# Fitting a helical minibinder to the strands of a putative phosphotransferase

The surface this binder covers is a largely hydrophobic stretch of β-strands, where aromatic rings lie among valines and leucines, with glutamates nearby. It belongs to a putative phosphotransferase from Actinomycetes, and the sequence shown may be a single domain.

Target sequence: MFLLAAESIVVRVSPISQQQNLATAVSLTRWLVAHGFPATEPADAPQPVAYESYAVTFWQHYPQPEHGRPPTGRLGGLLRALHSLPAPPVTLPQYQPLASLKGAVESSTHLGPDAGAWLMERRQELLNAYVGLEFPLGHGHIHGDAYPGNTLWDAQNIRLGDWDEAALGPREIDLANTFQGVRFGRTSAELDDFSRRYGYDIREWPGLPVLVGIRDLHTLGSFIRRADRGDVAAANQLFYRIETLRNMDKQAKWASS

Starting binder, 63 residues: MKIKELSREGKQEILIVAYAVGPRKAKSEEDREKAKKRFKEFKEAVENGDYEKADRIWDEIFS

Computed backbone of the complex, before any changes:
Amino acid sequence: MFLLAAESIVVRVSPISQQQNLATAVSLTRWLVAHGFPATEPADAPQPVAYESYAVTFWQHYPQPEHGRPPTGRLGGLLRALHSLPAPPVTLPQYQPLASLKGAVESSTHLGPDAGAWLMERRQELLNAYVGLEFPLGHGHIHGDAYPGNTLWDAQNIRLGDWDEAALGPREIDLANTFQGVRFGRTSAELDDFSRRYGYDIREWPGLPVLVGIRDLHTLGSFIRRADRGDVAAANQLFYRIETLRNMDKQAKWASS
Amino acid sequence: MKIKELSREGKQEILIVAYAVGPRKAKSEEDREKAKKRFKEFKEAVENGDYEKADRIWDEIFS
Repeated sequence: MFLLAAESIVVRVSPISQQQNLATAVSLTRWLVAHGFPATEPADAPQPVAYESYAVTFWQHYPQPEHGRPPTGRLGGLLRALHSLPAPPVTLPQYQPLASLKGAVESSTHLGPDAGAWLMERRQELLNAYVGLEFPLGHGHIHGDAYPGNTLWDAQNIRLGDWDEAALGPREIDLANTFQGVRFGRTSAELDDFSRRYGYDIREWPGLPVLVGIRDLHTLGSFIRRADRGDVAAANQLFYRIETLRNMDKQAKWASS
Repeated sequence: MKIKELSREGKQEILIVAYAVGPRKAKSEEDREKAKKRFKEFKEAVENGDYEKADRIWDEIFS
């Protein structure tokens, strides 16, 4: 991510495989902003720009204050607003859980055959459970990667960013990622505030453990790719997280990195 | 910028950024061709390890 300070624009570089998802994200966020939803704003320019194996996008820069990230509960209110909007006039892909993980595991040079086999088996178990779920909030447009880390301050207001996983799917997907946050030290009080502002407490839904499990595996994809490129810290975190999951340690804390 | 100090991945990233940023402000075909030429010079400097030249071109692109 690169800052054009004179223009207040952030330049984001992504793999070319994301080009269509990024084009969708740009179209969707333009529509959201035009309809009063505080998404991060794409710059007014033709994008994404393709270069070799990369896609480049341009976004408004929001200077962040020193007093920390937006409170977790504020995201609950944003997601209630998002899910209450009419269907955007943008073609969205169907949500496909753990598709990117399959690719990361199959192409990994760092992951051993035992760990790779375990990940693929666990993925299939979660997908089988997912297919059997009933979704009380129903299907519609979703952010697809909504958690407090994707919120930004815009002065005293907040914006939701990182729309490249936007999809059609169960609305529970957008709630569940915040509840993975127990691994990252998120408190019951934060989760209560999130639930109150959204208007539904997903902890009452028996499907939540399946979606948290899906999120736990989903986050491994980036660590696998970083480990394959020789990032030792990412490799150590990857191994720790896999061990946590194999031991069913739901109380283990994970470093964000 | 001190491009010499960047990792291989960092050097690749600044090439991508320079490519995308340079033509964005072009108001004419002539300006667009100038931007393409400047990027080609930048890419060659980075690839040949002429990091002093690469730093100068980088600063011009972002000036």

The binder's first helix lies across target Phe2, Val49, Tyr51, Tyr54 and Val56. The following loop reaches target Glu7, while the second and third helices meet target Tyr51 and Phe2, respectively.

All structures and outcomes here are computed, not measured. Each trial is compared with the template, meaning the best design so far, which is initially the starting binder.

## Trial 1: F39L

May I ask whether F39L loosens the binder's predicted hold?

Result: Yes, greatly. Binder Phe39, on the second helix, rests against target Tyr51. With leucine, the binder has no reliable placement. Leucine is also hydrophobic, so the ring's shape or reach probably matters.

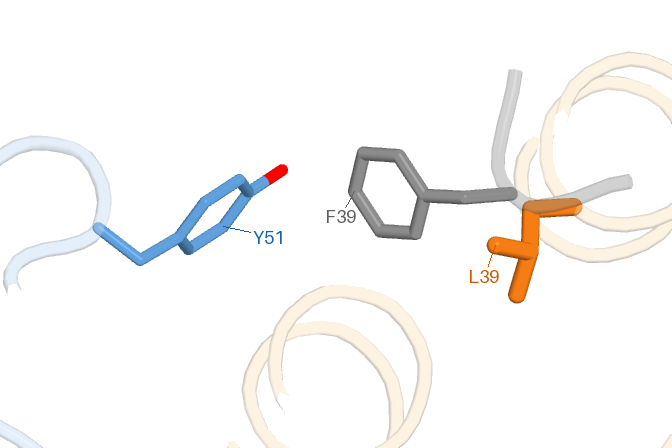
F39L beside target Tyr51, with the old side chain gray, the new one orange and target residues blue. Throughout, dashed lines are the polar contacts of just the one model drawn; some don't hold up in repeat predictions, and the text doesn't count them.

## Trial 2: E13D and R24N

Up, down or flat: predicted binding after E13D and R24N?

Result: Sharply down. Binder Glu13 only grazes target Met1, whereas Arg24, in the binder's loop, forms a salt bridge with target Glu7 and leans on Phe58. The variant finds no convincing position. Losing arginine's charge and length is a plausible cause, but neither replacement is tested alone.

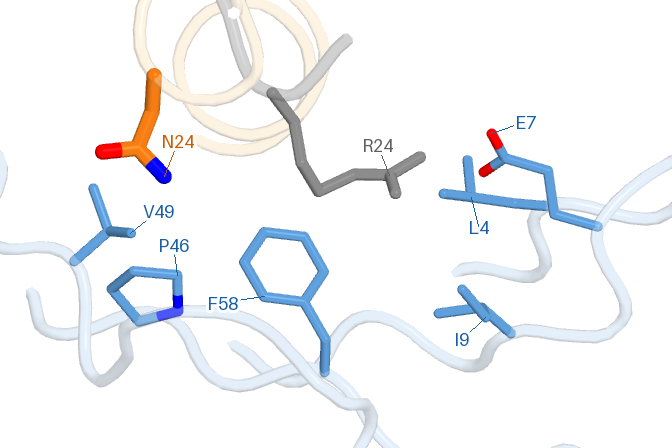
R24N overlaid on the earlier pose, near target Leu4, Glu7 and Phe58.

## Trial 3: Y19M

Would you say Y19M is predicted to improve on the template?

Result: No, it is a large step backward. Binder Tyr19, on the first helix, covers target Val49 and Tyr51. With methionine the docking becomes uncertain, suggesting that a flexible chain cannot stand in for the broad ring.

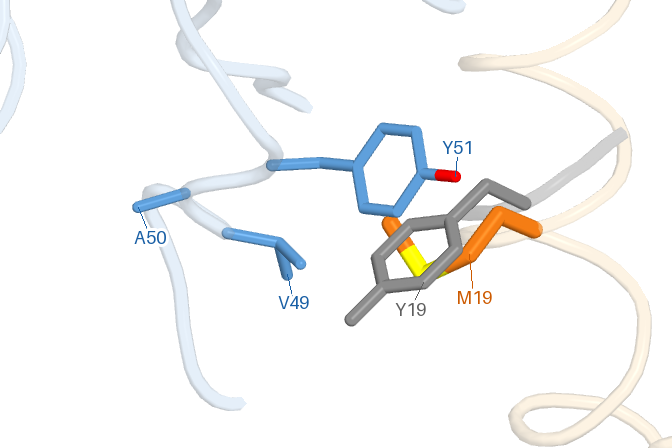
Y19M with target Val49, Ala50 and Tyr51.

## Trial 4: F39T and K43I

Do F39T and K43I reduce the modelled grip on the target?

Result: Yes, it weakens. On the binder's second helix, Thr39 loses phenylalanine's contact with target Tyr51, which Ile43, like the lysine before it, merely brushes. Elsewhere, binder Ala20 gains contact with target Phe58, and binder Arg24 loses its bridge to target Glu7. The missing ring may be responsible, though the contacts do not explain why this pair costs less than F39L.

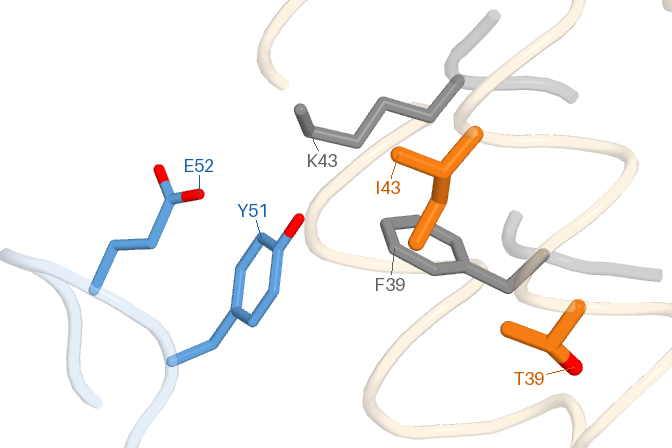
F39T and K43I with target Tyr51 and Glu52.

## Trial 5: A20G and F39S

Does computed binding rise, fall or stay level after A20G and F39S?

Result: It falls steeply, and no dependable complex emerges. Glycine removes the methyl group that binder Ala20 sets against target Val49 and Val56, and may loosen the first helix. Serine removes the ring facing target Tyr51. Either loss could contribute.

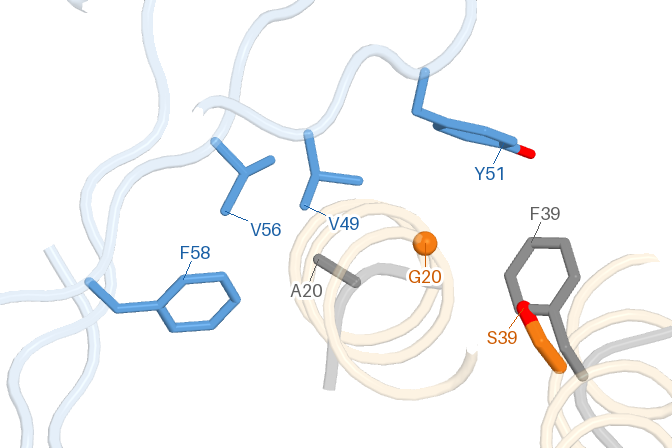
A20G and F39S overlaid on the earlier pose, with target Val49, Tyr51, Val56 and Phe58.

## Trial 6: E13I and F62M

Is the variant with E13I and F62M expected to improve on the template?

Result: Yes, by a wide margin, and it becomes the template. Where glutamate hardly reaches the target, binder Ile13 nestles against target Phe2 and Val13. On the binder's third helix, Met62 keeps phenylalanine's contact with target Leu4 but gives up Phe2. Exchanging a charge for a hydrophobic side chain beside nonpolar strands seems the likelier benefit, although the two effects cannot be separated.

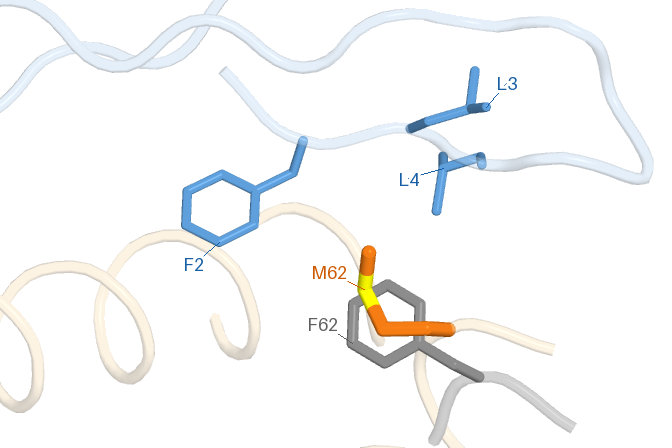
F62M with target Phe2, Leu3 and Leu4.

## Trial 7: I16A

Might I ask whether I16A weakens the predicted hold?

Result: No, the hold becomes firmer, and I16A joins the template. Binder Ala16 touches target Tyr51 and Tyr54, just as isoleucine does. New contacts appear elsewhere: binder Leu15 meets target Tyr51, binder Val17 meets target Val11, and binder Lys43 forms a salt bridge with target Glu52. The smaller side chain perhaps lets the helix settle closer.

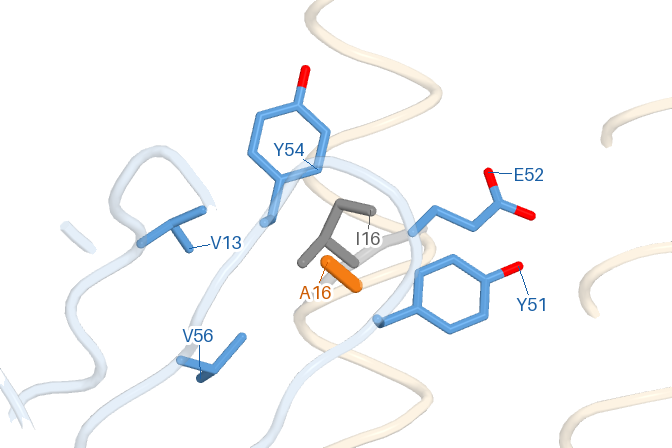
I16A among target Val13, Tyr51, Glu52, Tyr54 and Val56.

## Trial 8: R24E and F39Y

Up, down or flat: modelled binding after R24E and F39Y?

Result: Far down. Binder Arg24 lies against target Leu4 and pairs with Glu7, while Glu24 keeps no lasting contact. Binder Tyr39 retains the packing against target Tyr51 and adds a hydrogen bond to it, yet the binder shifts and its Lys43 loses the bridge to target Glu52. The charge reversal is a reasonable suspect, but the added hydroxyl cannot be cleared.

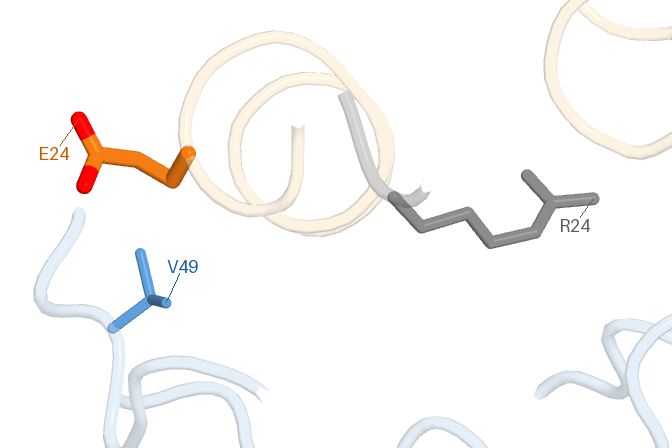
R24E near target Val49, with the old binder overlaid on the new pose.

## Trial 9: K43R

Could you tell me whether K43R is predicted to beat the template?

Result: No, they are roughly equal, and lysine stays. Binder Lys43 hydrogen-bonds to target Tyr51 and pairs with Glu52, whereas arginine only skims Tyr51. These polar links apparently add little, perhaps because water competes for them.

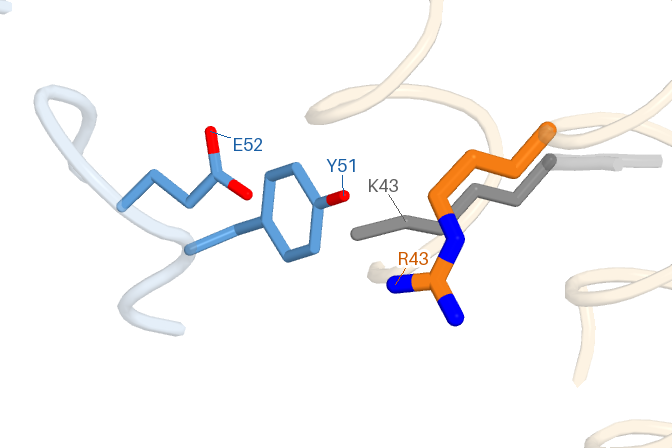
K43R with target Tyr51 and Glu52.

## Trial 10: Q12M and W58L

Do Q12M and W58L lessen the computed hold?

Result: Yes, severely. Binder Gln12, on the first helix, lies against target Tyr54, and binder Trp58, on the third, against target Phe2. The variant cannot be placed with confidence. Leucine may be too small to replace tryptophan, although the glutamine could matter too.

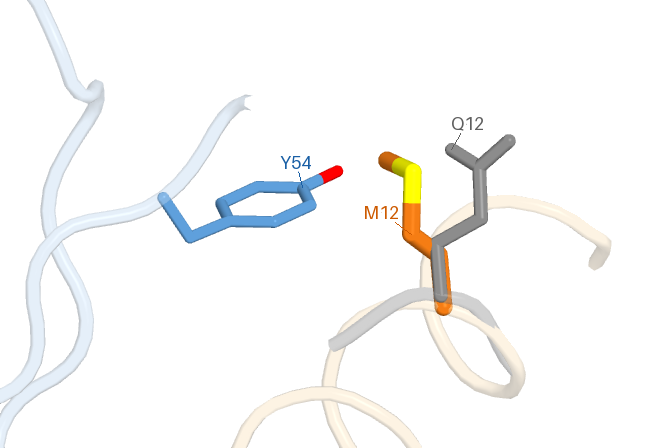
Q12M overlaid on the earlier pose, beside target Tyr54.

## Trial 11: K25E

Higher, lower or level: predicted binding after K25E?

Result: About level, so the template stands. Binder Lys25 forms a salt bridge with target Glu7, and glutamate puts a like charge there instead. The loop may tolerate this because neighboring binder Arg24 still offers a positive charge.

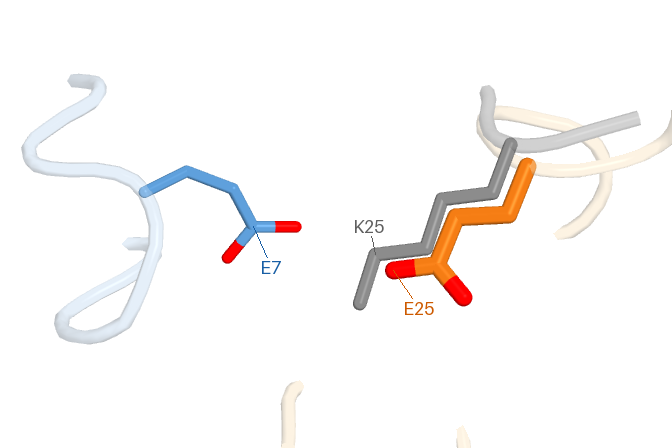
K25E beside target Glu7.

## Trial 12: A20R and F39M

Would you expect A20R with F39M to improve on the template?

Result: No, the prediction is far worse, with no trustworthy binding position. Binder Ala20 tucks against target Val49, Val56 and Phe58, where a long, charged arginine probably fits badly. Methionine also removes the binder ring that meets target Tyr51, so the blame may be shared.

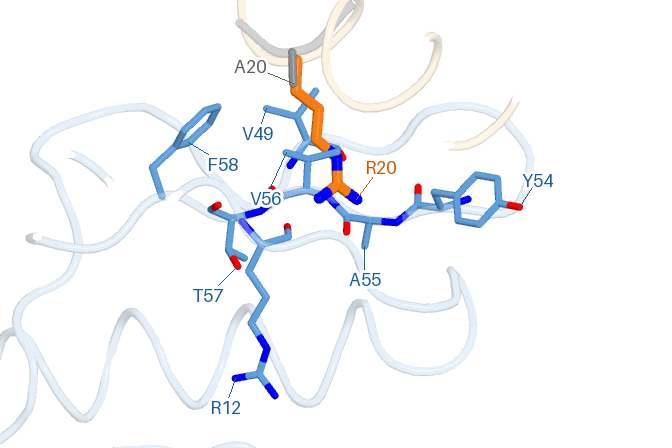
A20R overlaid on the earlier pose, with target Val49, Val56 and Phe58.

## Trial 13: A20Y

If I may ask, does A20Y reduce the predicted grip?

Result: Yes, drastically, and the binder's placement becomes doubtful. This time binder position 20 changes alone. Tyrosine likely overfills the space that alanine occupies among target Val49, Val56 and Phe58.

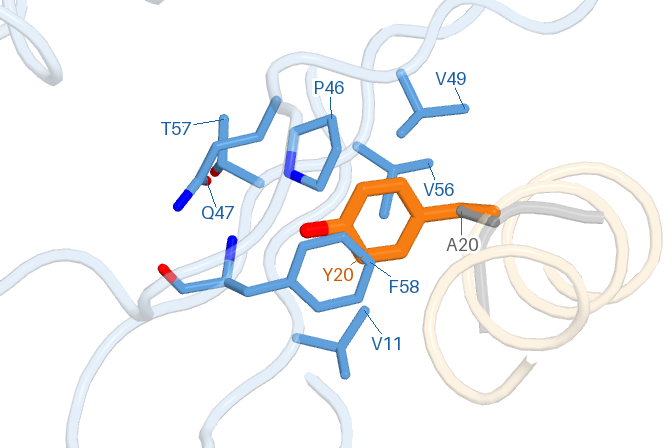
A20Y overlaid on the earlier pose, among target Val11, Val49, Val56 and Phe58.

## Trial 14: I14V

Up, down or flat: computed binding after I14V?

Result: Essentially flat, and isoleucine stays. Either side chain at this position on the binder's first helix reaches target Phe2, so isoleucine's extra carbon appears dispensable.

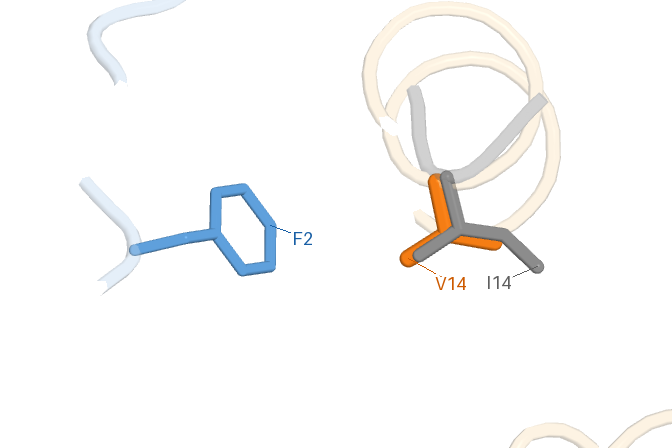
I14V beside target Phe2.

## Trial 15: E9F and A20V

Would you kindly say whether E9F with A20V is a predicted improvement?

Result: No, it is a major setback, leaving no well-defined complex. Binder Glu9, on the first helix, makes only glancing contact with target Tyr54 and Arg229. At binder position 20, even valine may crowd target Val49, Val56 and Phe58, though the new phenylalanine could also be at fault.

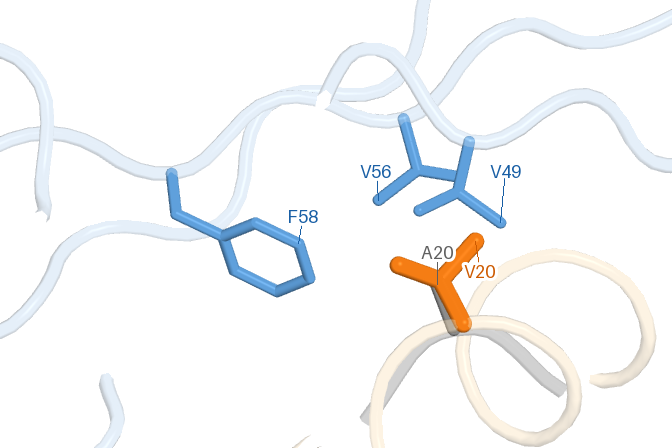
A20V overlaid on the earlier pose, with target Val49, Val56 and Phe58.

## The design with E13I, I16A and F62M

The best design overall carries these three replacements and is predicted to bind far better than the start.

Final sequence: MKIKELSREGKQIILAVAYAVGPRKAKSEEDREKAKKRFKEFKEAVENGDYEKADRIWDEIMS

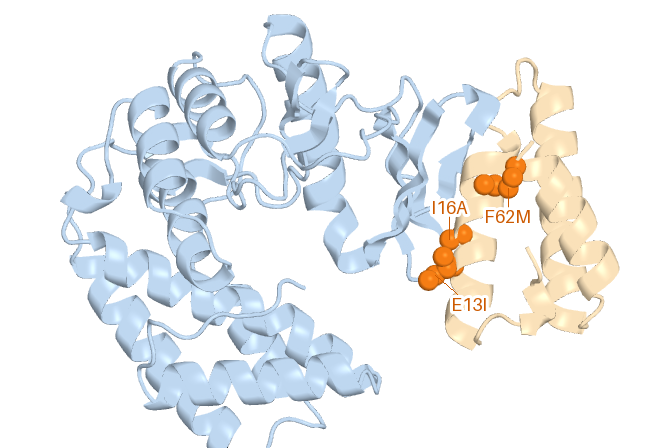
The whole complex, with the target pale blue, the binder pale orange, and the side chains of E13I, I16A and F62M as orange spheres.

## What this target wants

The predictions favor a mostly hydrophobic helix lying close to the strands. Binder Ile13 covers target Phe2, Val13 and Tyr54, and isoleucine or valine serves at binder position 14. Small side chains suit binder positions 16, facing target Tyr51 and Tyr54, and 20, facing target Val49, Val56 and Phe58.

Around target Tyr51, they favor the rings of binder Tyr19 and Phe39. On the weaker evidence of paired replacements, they also favor binder Arg24 near target Glu7, binder Trp58 on target Phe2, and binder Gln12 on target Tyr54. The salt bridges from binder Lys25 and Lys43 seem to matter less.

The predictions argue against bulk at binder position 20, losing the ring at 19 or 39 and, more tentatively, negative charge at 13 or 24.